# A two-helix minibinder for a TRIM39-like ligase

The target, taken from the E3 ubiquitin-protein ligase TRIM39-like of catfish (Siluroidei): MVTVCVFLSVDVTLDPDTAHPYLILSADGKQVTHGDTRQDLPDTPQRFNKCVCVLGKQSFSSGKFYYEVQVRGKTKWTLGVTRENINRKGEITGTHQDGFWTVILINENQYTACADPPVPLTLREKVETVGVFVDYEEGLVSFYDVKSSSHIYSFTGQSFTDKLYPCFSPCLNEGGKNSAPLIISPVLNTE

The starting design, a minibinder of 63 residues: QSEEQEEEDAEAKARRRRERPIMERLMRLYARLKREGRPENEELAEEIHREILRLAWKVTMYQ

Predicted complex (target, then binder):
């Protein structure tokens, strides 16, 4: 599955206009960390103001797409896709019913799909790179461990009615314990 | 503005301090129920996991 998904790779970059003011984005839009100081950024409707989240600039309303995110060295993270009209202000429930199709690493070793009810995920090894695949027409959001080419979880039978955006949270850095970045992998040409 | 922001940040930190131990206790209970694997505890385990996820969002992702 992962090998076939690579041919559907999209060059995802982070949208600084959506980023929570504590998030630090790299200049190339490929890396995000949680910083120790709040940046002076406007509280616009599209910016997360409580959840330390950021969206990708690319949105999708048809077809299939795939991207990979390096999570190496992190003890907590959240990754997936969200619909355009999700609540970005205040506390967020964070399940697929709220428009979040995500997997969370809650602490160093507990992976959970944010379904209702939540689905505990038992993985053999710590994930270093997560592949995210979406088939819009089929209502499918799938997650893979890229290193092992293993399937992690799939949201199936979803009824997508709005644009979907890649969604990222490095989570709180916890005094440096979780300061490693989320890194969006570059798109590699087949040669 | 600055003073108001500092109060909000302090309240969030205090909330995380209160809630993290609760989440950790629920995680231990959940692990025990899953290890035991008794069918009559399946619904309870699901309810506990739902609460763990709710708390995880609060303690890991809310500034």
């Amino acid at each position: 599955m992962v090998t076939v998904c690579v041919f559907l790779s999209v060059d995802v970059t982070l949208d600084p206009d959506t980023a929570h003011p504590y998030l630090i984005l790299s200049a190339d839009g490929k890396q995000v960390t949680h910083g120790d100081t709040r940046q002076d950024l406007p509280d616009t409707p599209q910016r997360f103001n409580k959840c330390v989240c950021v969206l990708g600039k690319q949105s999708f309303s048809s077809g299939k797409f795939y991207y990979e995110v390096q999570v190496r060295g992190k003890t907590k993270w959240t990754l997936g896709v969200t619909r355009e009209n999700i609540n970005r202000k205040g506390e967020i429930t964070g399940t697929h019913q709220d428009g979040f199709w995500t997997v969370i690493l809650i602490n160093e070793n507990q992976y959970t799909a944010c379904a209702d009810p939540p689905v505990p995920l038992t993985l053999r090894e710590k994930v270093e790179t997560v592949g995210v695949f979406v088939d819009y027409e089929e209502g499918l959001v799938s997650f893979y461990d890229v290193k092992s080419s293993s399937h992690i979880y799939s949201f199936t039978g979803q009824s997508f009615t709005d644009k979907l955006y890649p969604c990222f949270s490095p989570c709180l850095n916890e005094g440096g314990k979780n300061s490693a970045p989320l890194i969006i992998s570059p798109v590699l040409n087949t040669e | 503005q600055s003073e108001e922001q500092e109060e909000e940040d302090a309240e969030a930190k205090a909330r995380r301090r209160r809630e993290r131990p609760i989440m950790e206790r629920l995680m231990r209970l959940y692990a025990r129920l899953k290890r035991e694997g008794r069918p009559e505890n399946e619904e309870l385990a699901e309810e506990i996991h739902r609460e763990i996820l709710r708390l995880a969002w609060k303690v890991t992702m809310y500034q």

The site combines several target strands with the loops around them. It offers nonpolar side chains such as F100, I106 and C171, a proline-rich stretch at P117, P118 and P120, and charged residues including R38, D116 and E174. The binder meets this surface with two helices and a short C-terminal tail. All structures and changes in binding described here are computed predictions, and none has been measured.

1. What does M23Q do in the binder's first helix? It makes a poorer predicted binder than the starting design. The methionine rests against target I106, whereas the glutamine variant cannot be placed on the target with confidence. The two side chains are similar in length, so the likely problem is putting a polar amide against a nonpolar partner.

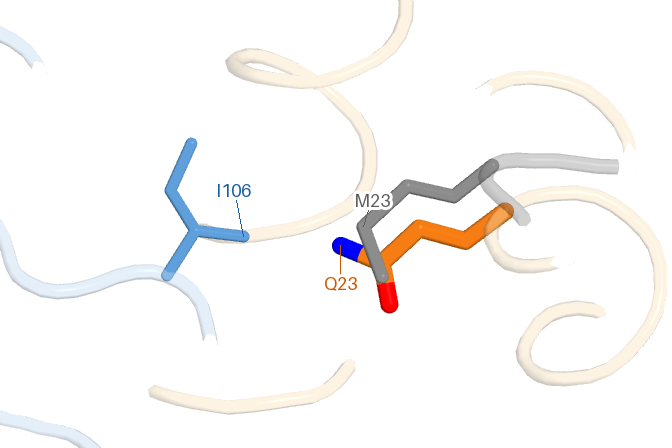
M23Q beside target I106, with the old side chain in gray, the new one in orange and the target in blue. Here and below, any dashes link polar atoms that lie close in one sampled model; only those that persist from model to model count as bonds in the text.

2. How does Q63Y fare at the tip of the tail? Predicted binding is about the same, and the start remains the best design so far. Glutamine touches target H20 and Y22 and hydrogen bonds to H34. Tyrosine instead hydrogen bonds to target Y22 and lies against Y22, H34 and L172, while the backbone bond to target K50 survives. One set of interactions seems to stand in for the other.

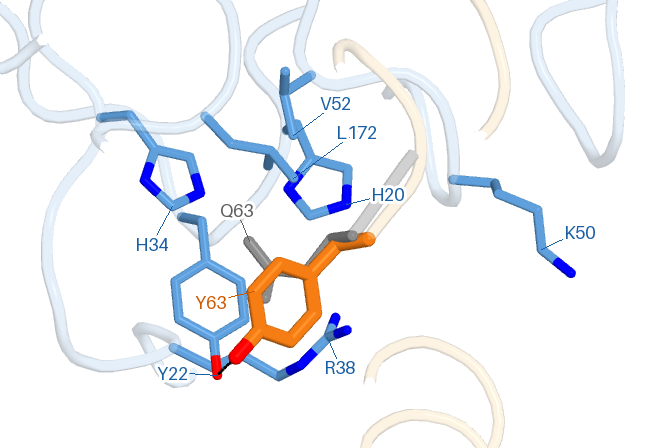
Q63Y among target H20, Y22, H34, K50 and L172.

3. What happens with R20P, in the first helix? The result is a poorer predicted binder. Arginine forms a salt bridge with target E174, and with proline no reliable bound arrangement emerges. Proline both removes the charge and tends to disrupt a helix, and this variant cannot separate the two effects.

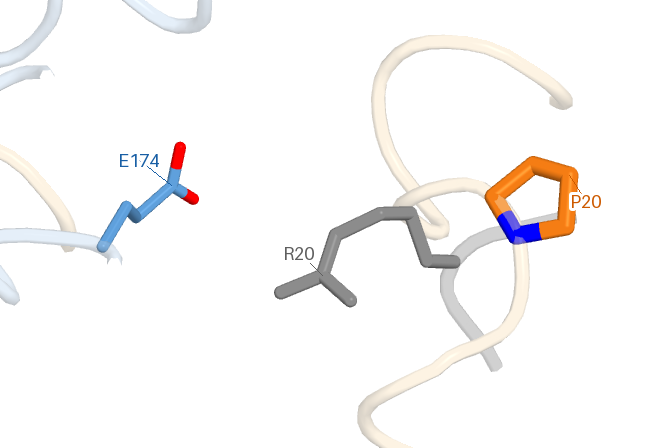
R20P laid onto the earlier design's pose, with target E174.

4. What comes of M61W, at the end of the second helix? This too is a poorer predicted binder. Methionine nestles among target C51, T78, S169 and C171, with its backbone hydrogen bonded to that of V52. The variant's placement is uncertain, but a rigid indole is plausibly too bulky for a space that suits a slender chain.

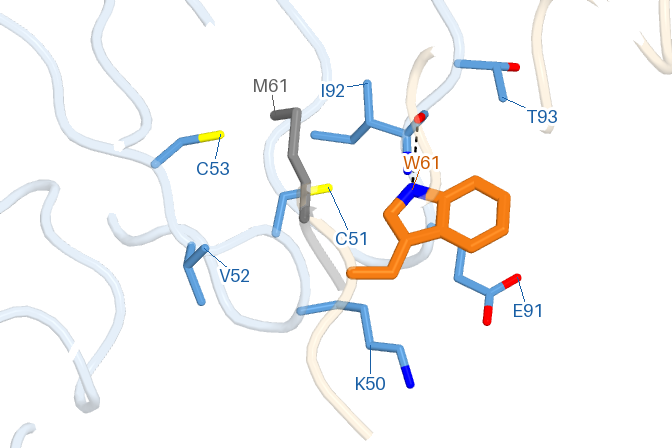
M61W with target K50 to C53 and E91 to T93.

5. And M61L, at the same position? Leucine gives a far poorer predicted binder than the start, again without a trustworthy model of the complex. It is nonpolar and close to methionine in volume, so size alone cannot explain both results. The pocket by target T78 and C171 probably favors methionine's unbranched, flexible shape.

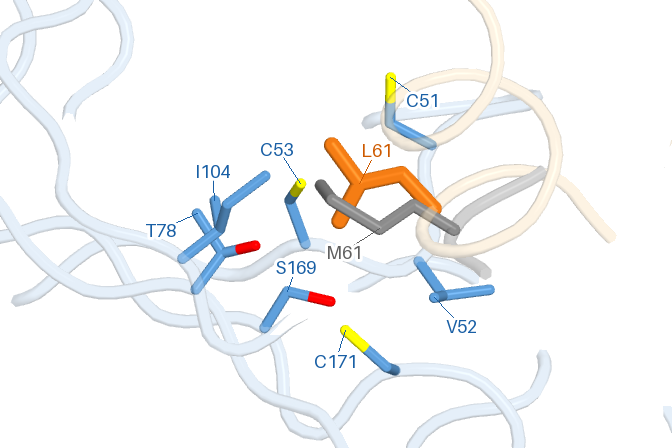
M61L among target C51, V52, T78, S169 and C171.

6. Does V59Y change anything in the second helix? It does: the variant is a poorer predicted binder. Valine only grazes target L172, and the tyrosine variant has no dependable position on the target. A large ring may crowd its surroundings, but the contacts do not establish a cause.

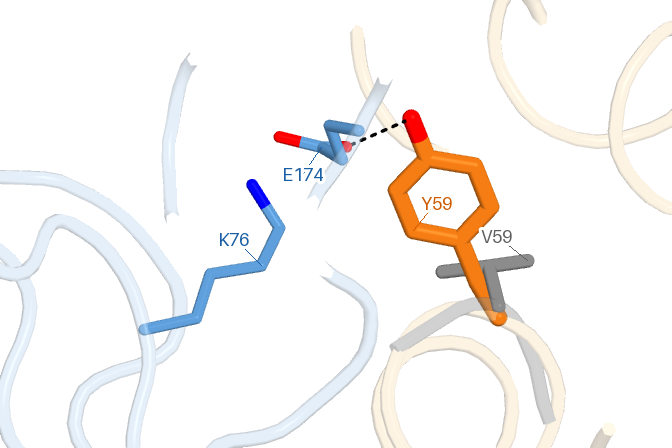
V59Y near target K76 and E174.

7. What does M27E do in the first helix? It leaves predicted binding essentially unchanged. Methionine leans on target Q110, while glutamate only brushes I106, N107 and Q110. This position appears more tolerant of a polar side chain than binder position 23, one helical turn away.

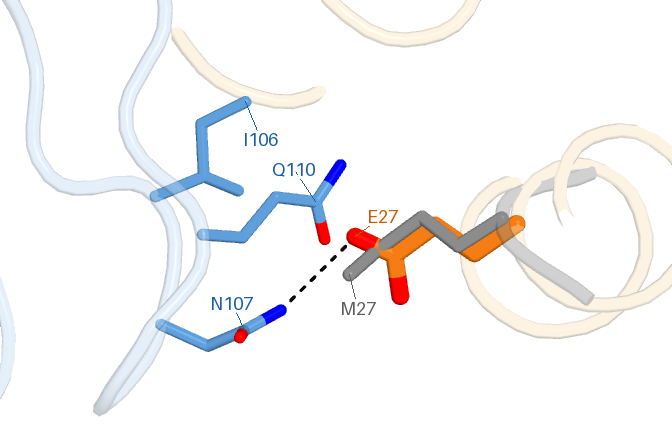
M27E beside target I106, N107 and Q110.

8. How does the first helix take R16V? The variant is neither a better nor a poorer predicted binder. Arginine lies along target L172, whereas the shorter valine scarcely reaches L172 or E174. Elsewhere, the salt bridge to target R38 passes from binder D9 to E8, binder Q5 gains contacts with target T37 and the R38 backbone, and binder M61 loses touch with target C51. These shifts may roughly cancel.

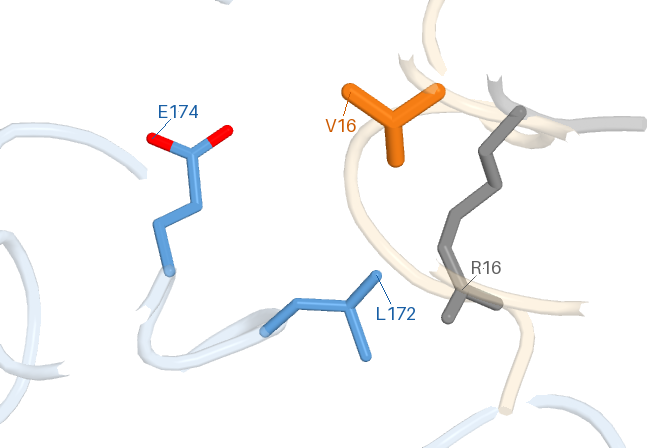
R16V with target L172 and E174.

9. What about E46W, in the second helix? It yields a comparable predicted binder. Both glutamate and tryptophan sit against target P117, and binder M61 again loses its contact with target C51. Aromatic rings often pair well with proline, but here the larger side chain finds no additional partner.

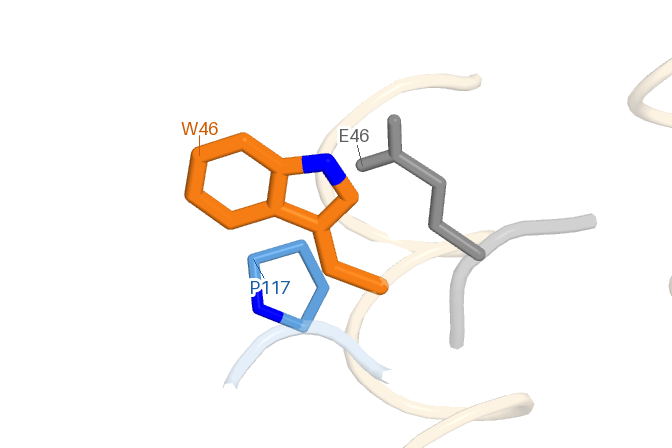
E46W next to target P117.

10. Back at the tail, what does Q63L do? It produces a poorer predicted binder, so the start is still the best design so far. Leucine keeps contact with target Y22 but gives up H20 and the hydrogen bonds to H34 and the K50 backbone. Binder E46 also parts from target P117. Since tyrosine is tolerated here, the position seems to prefer a side chain that can hydrogen bond.

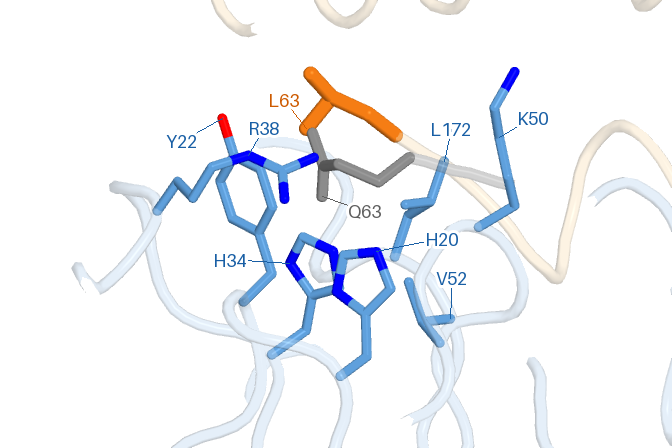
Q63L among target H20, Y22, H34 and K50.

11. What follows from T60N, near the end of the second helix? The variant is a far better predicted binder and becomes the best design so far. Asparagine keeps threonine's contacts with target K76 and C171, along with the backbone bond to L172, and adds a hydrogen bond to the backbone of target I106. Its amide extends farther than threonine's hydroxyl, and the new bond probably accounts for the gain, even though binder Y62 loses contact with target C51.

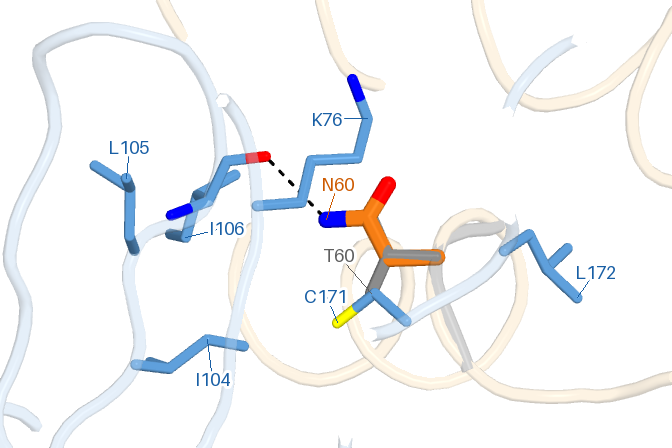
T60N with target K76, I106, C171 and L172.

12. With N60 in place, how does W57Q fare in the second helix? Predicted binding holds about level, and the mutation is not kept. Tryptophan covers target C51, G94 and F100. Glutamine instead hydrogen bonds to the G94 backbone, and binder Y62 regains target C51, which may offset the missing ring.

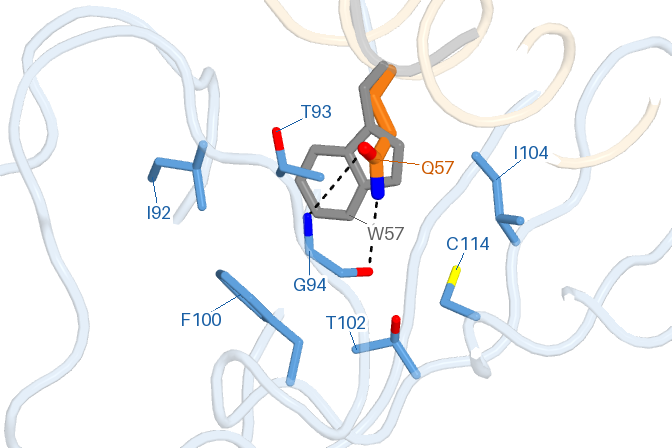
W57Q near target I92, T93, G94 and F100.

13. What does A56L do, one residue earlier? It makes a far poorer predicted binder than the best design so far. Alanine sits against target I106. Leucine reaches both I104 and I106, but binder M23 loses its own contact with I106. The larger side chain probably acts as a wedge in a closely fitted spot, so touching more of the target need not help.

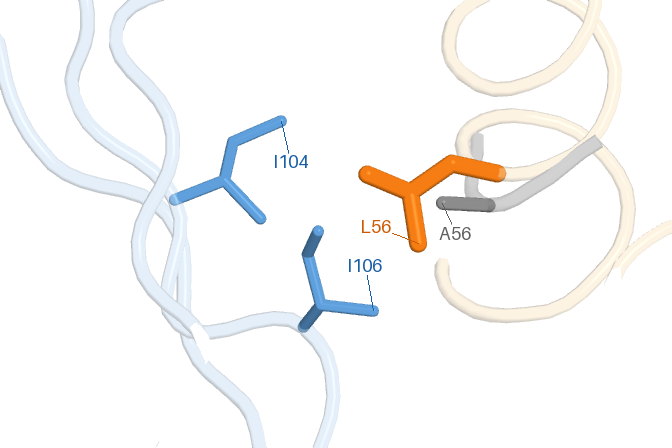
A56L beside target I104 and I106.

14. What is the effect of H49A, also in the second helix? This is a better predicted binder, and H49A joins T60N in the best design so far. Histidine hydrogen bonds to target T112 and touches P118, V119 and P120, of which alanine keeps only P118. Elsewhere, binder W57 gains target I92 and T93, and binder Y62 gains target C51, while the binder's M61 loses C51 and its D9 loses the salt bridge to target R38. The local losses do not explain the improvement, but a smaller residue may let the helix settle more comfortably.

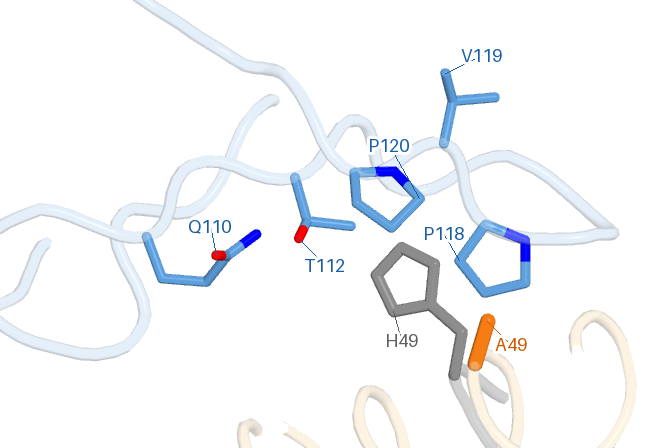
H49A with target T112, P118, V119 and P120.

15. On this double mutant, what does W57I do? The variant is about as good a predicted binder, and tryptophan stays. Its ring spans target C51, I92, T93, G94 and F100, whereas isoleucine only skims I92 to G94. Binder M61 also loses target S169, and binder Y62 no longer rests on target I92. The contacts do not explain why this costs so little, but both substitutions at position 57 suggest that the ring is dispensable.

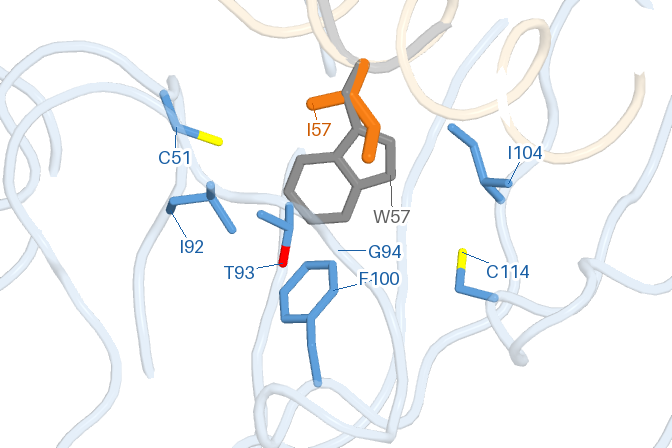
W57I among target C51, I92, T93, G94 and F100.

16. Does E6A matter, early in the first helix? Predicted binding barely moves, and the best design so far stands. Neither residue makes lasting contact with the target. Binder R20 is no longer close to the similarly charged target K76, but this brings no evident benefit.

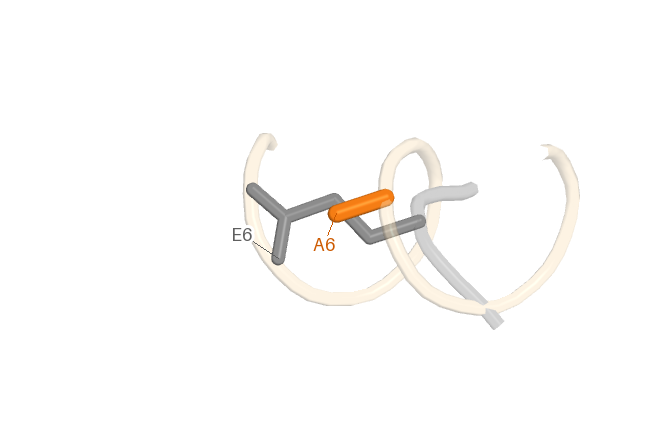
E6A, with no target residue close enough to be drawn.

17. And E3P, near the N-terminus? It gives an equivalent predicted binder and is not carried forward. Neither glutamate nor proline engages the target steadily. Proline is generally easier to accommodate in a helix's first turn than in its middle, which may contribute to the contrast with R20P.

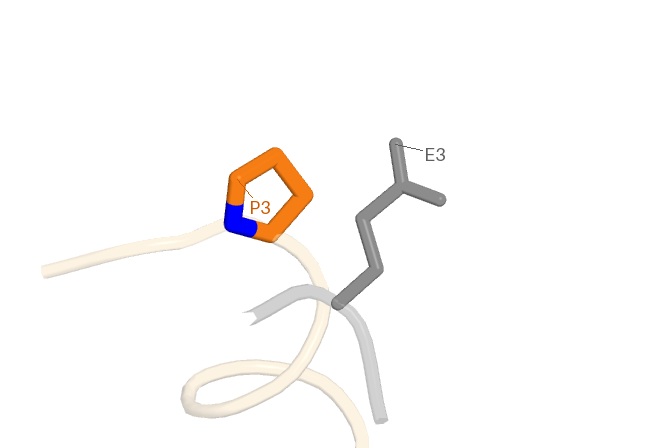
E3P, with no target residue near enough to show.

The best design overall carries H49A/T60N and is a far better predicted binder than the start, with a confidently modelled interface. Its sequence: QSEEQEEEDAEAKARRRRERPIMERLMRLYARLKREGRPENEELAEEIAREILRLAWKVNMYQ

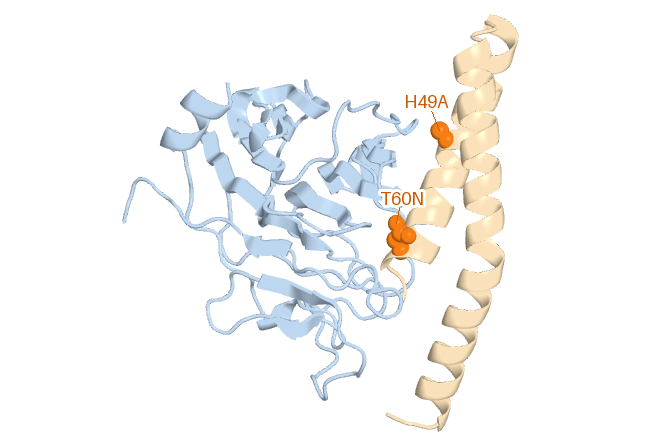
The whole final complex, with the target in pale blue, the binder in pale orange and the H49A/T60N side chains as orange spheres.

What does this target want from a binder? The predictions favor a close fit around target I106 and C171. On the binder, that means asparagine at 60 to reach the I106 backbone, a small alanine at 56, a nonpolar methionine at 23 and a flexible, unbranched methionine at 61. They also favor alanine over histidine at 49, facing the target's prolines, and a hydrogen-bonding glutamine or tyrosine at 63. Arginine at 20 pairs with target E174, though only proline is compared with it. Binder positions 3, 6, 16, 27, 46 and 57 tolerate the substitutions tried.

The predictions argue against added bulk at 56 or 59, leucine or tryptophan at 61, a polar amide at 23, a purely nonpolar side chain at 63 and proline in the middle of the first helix.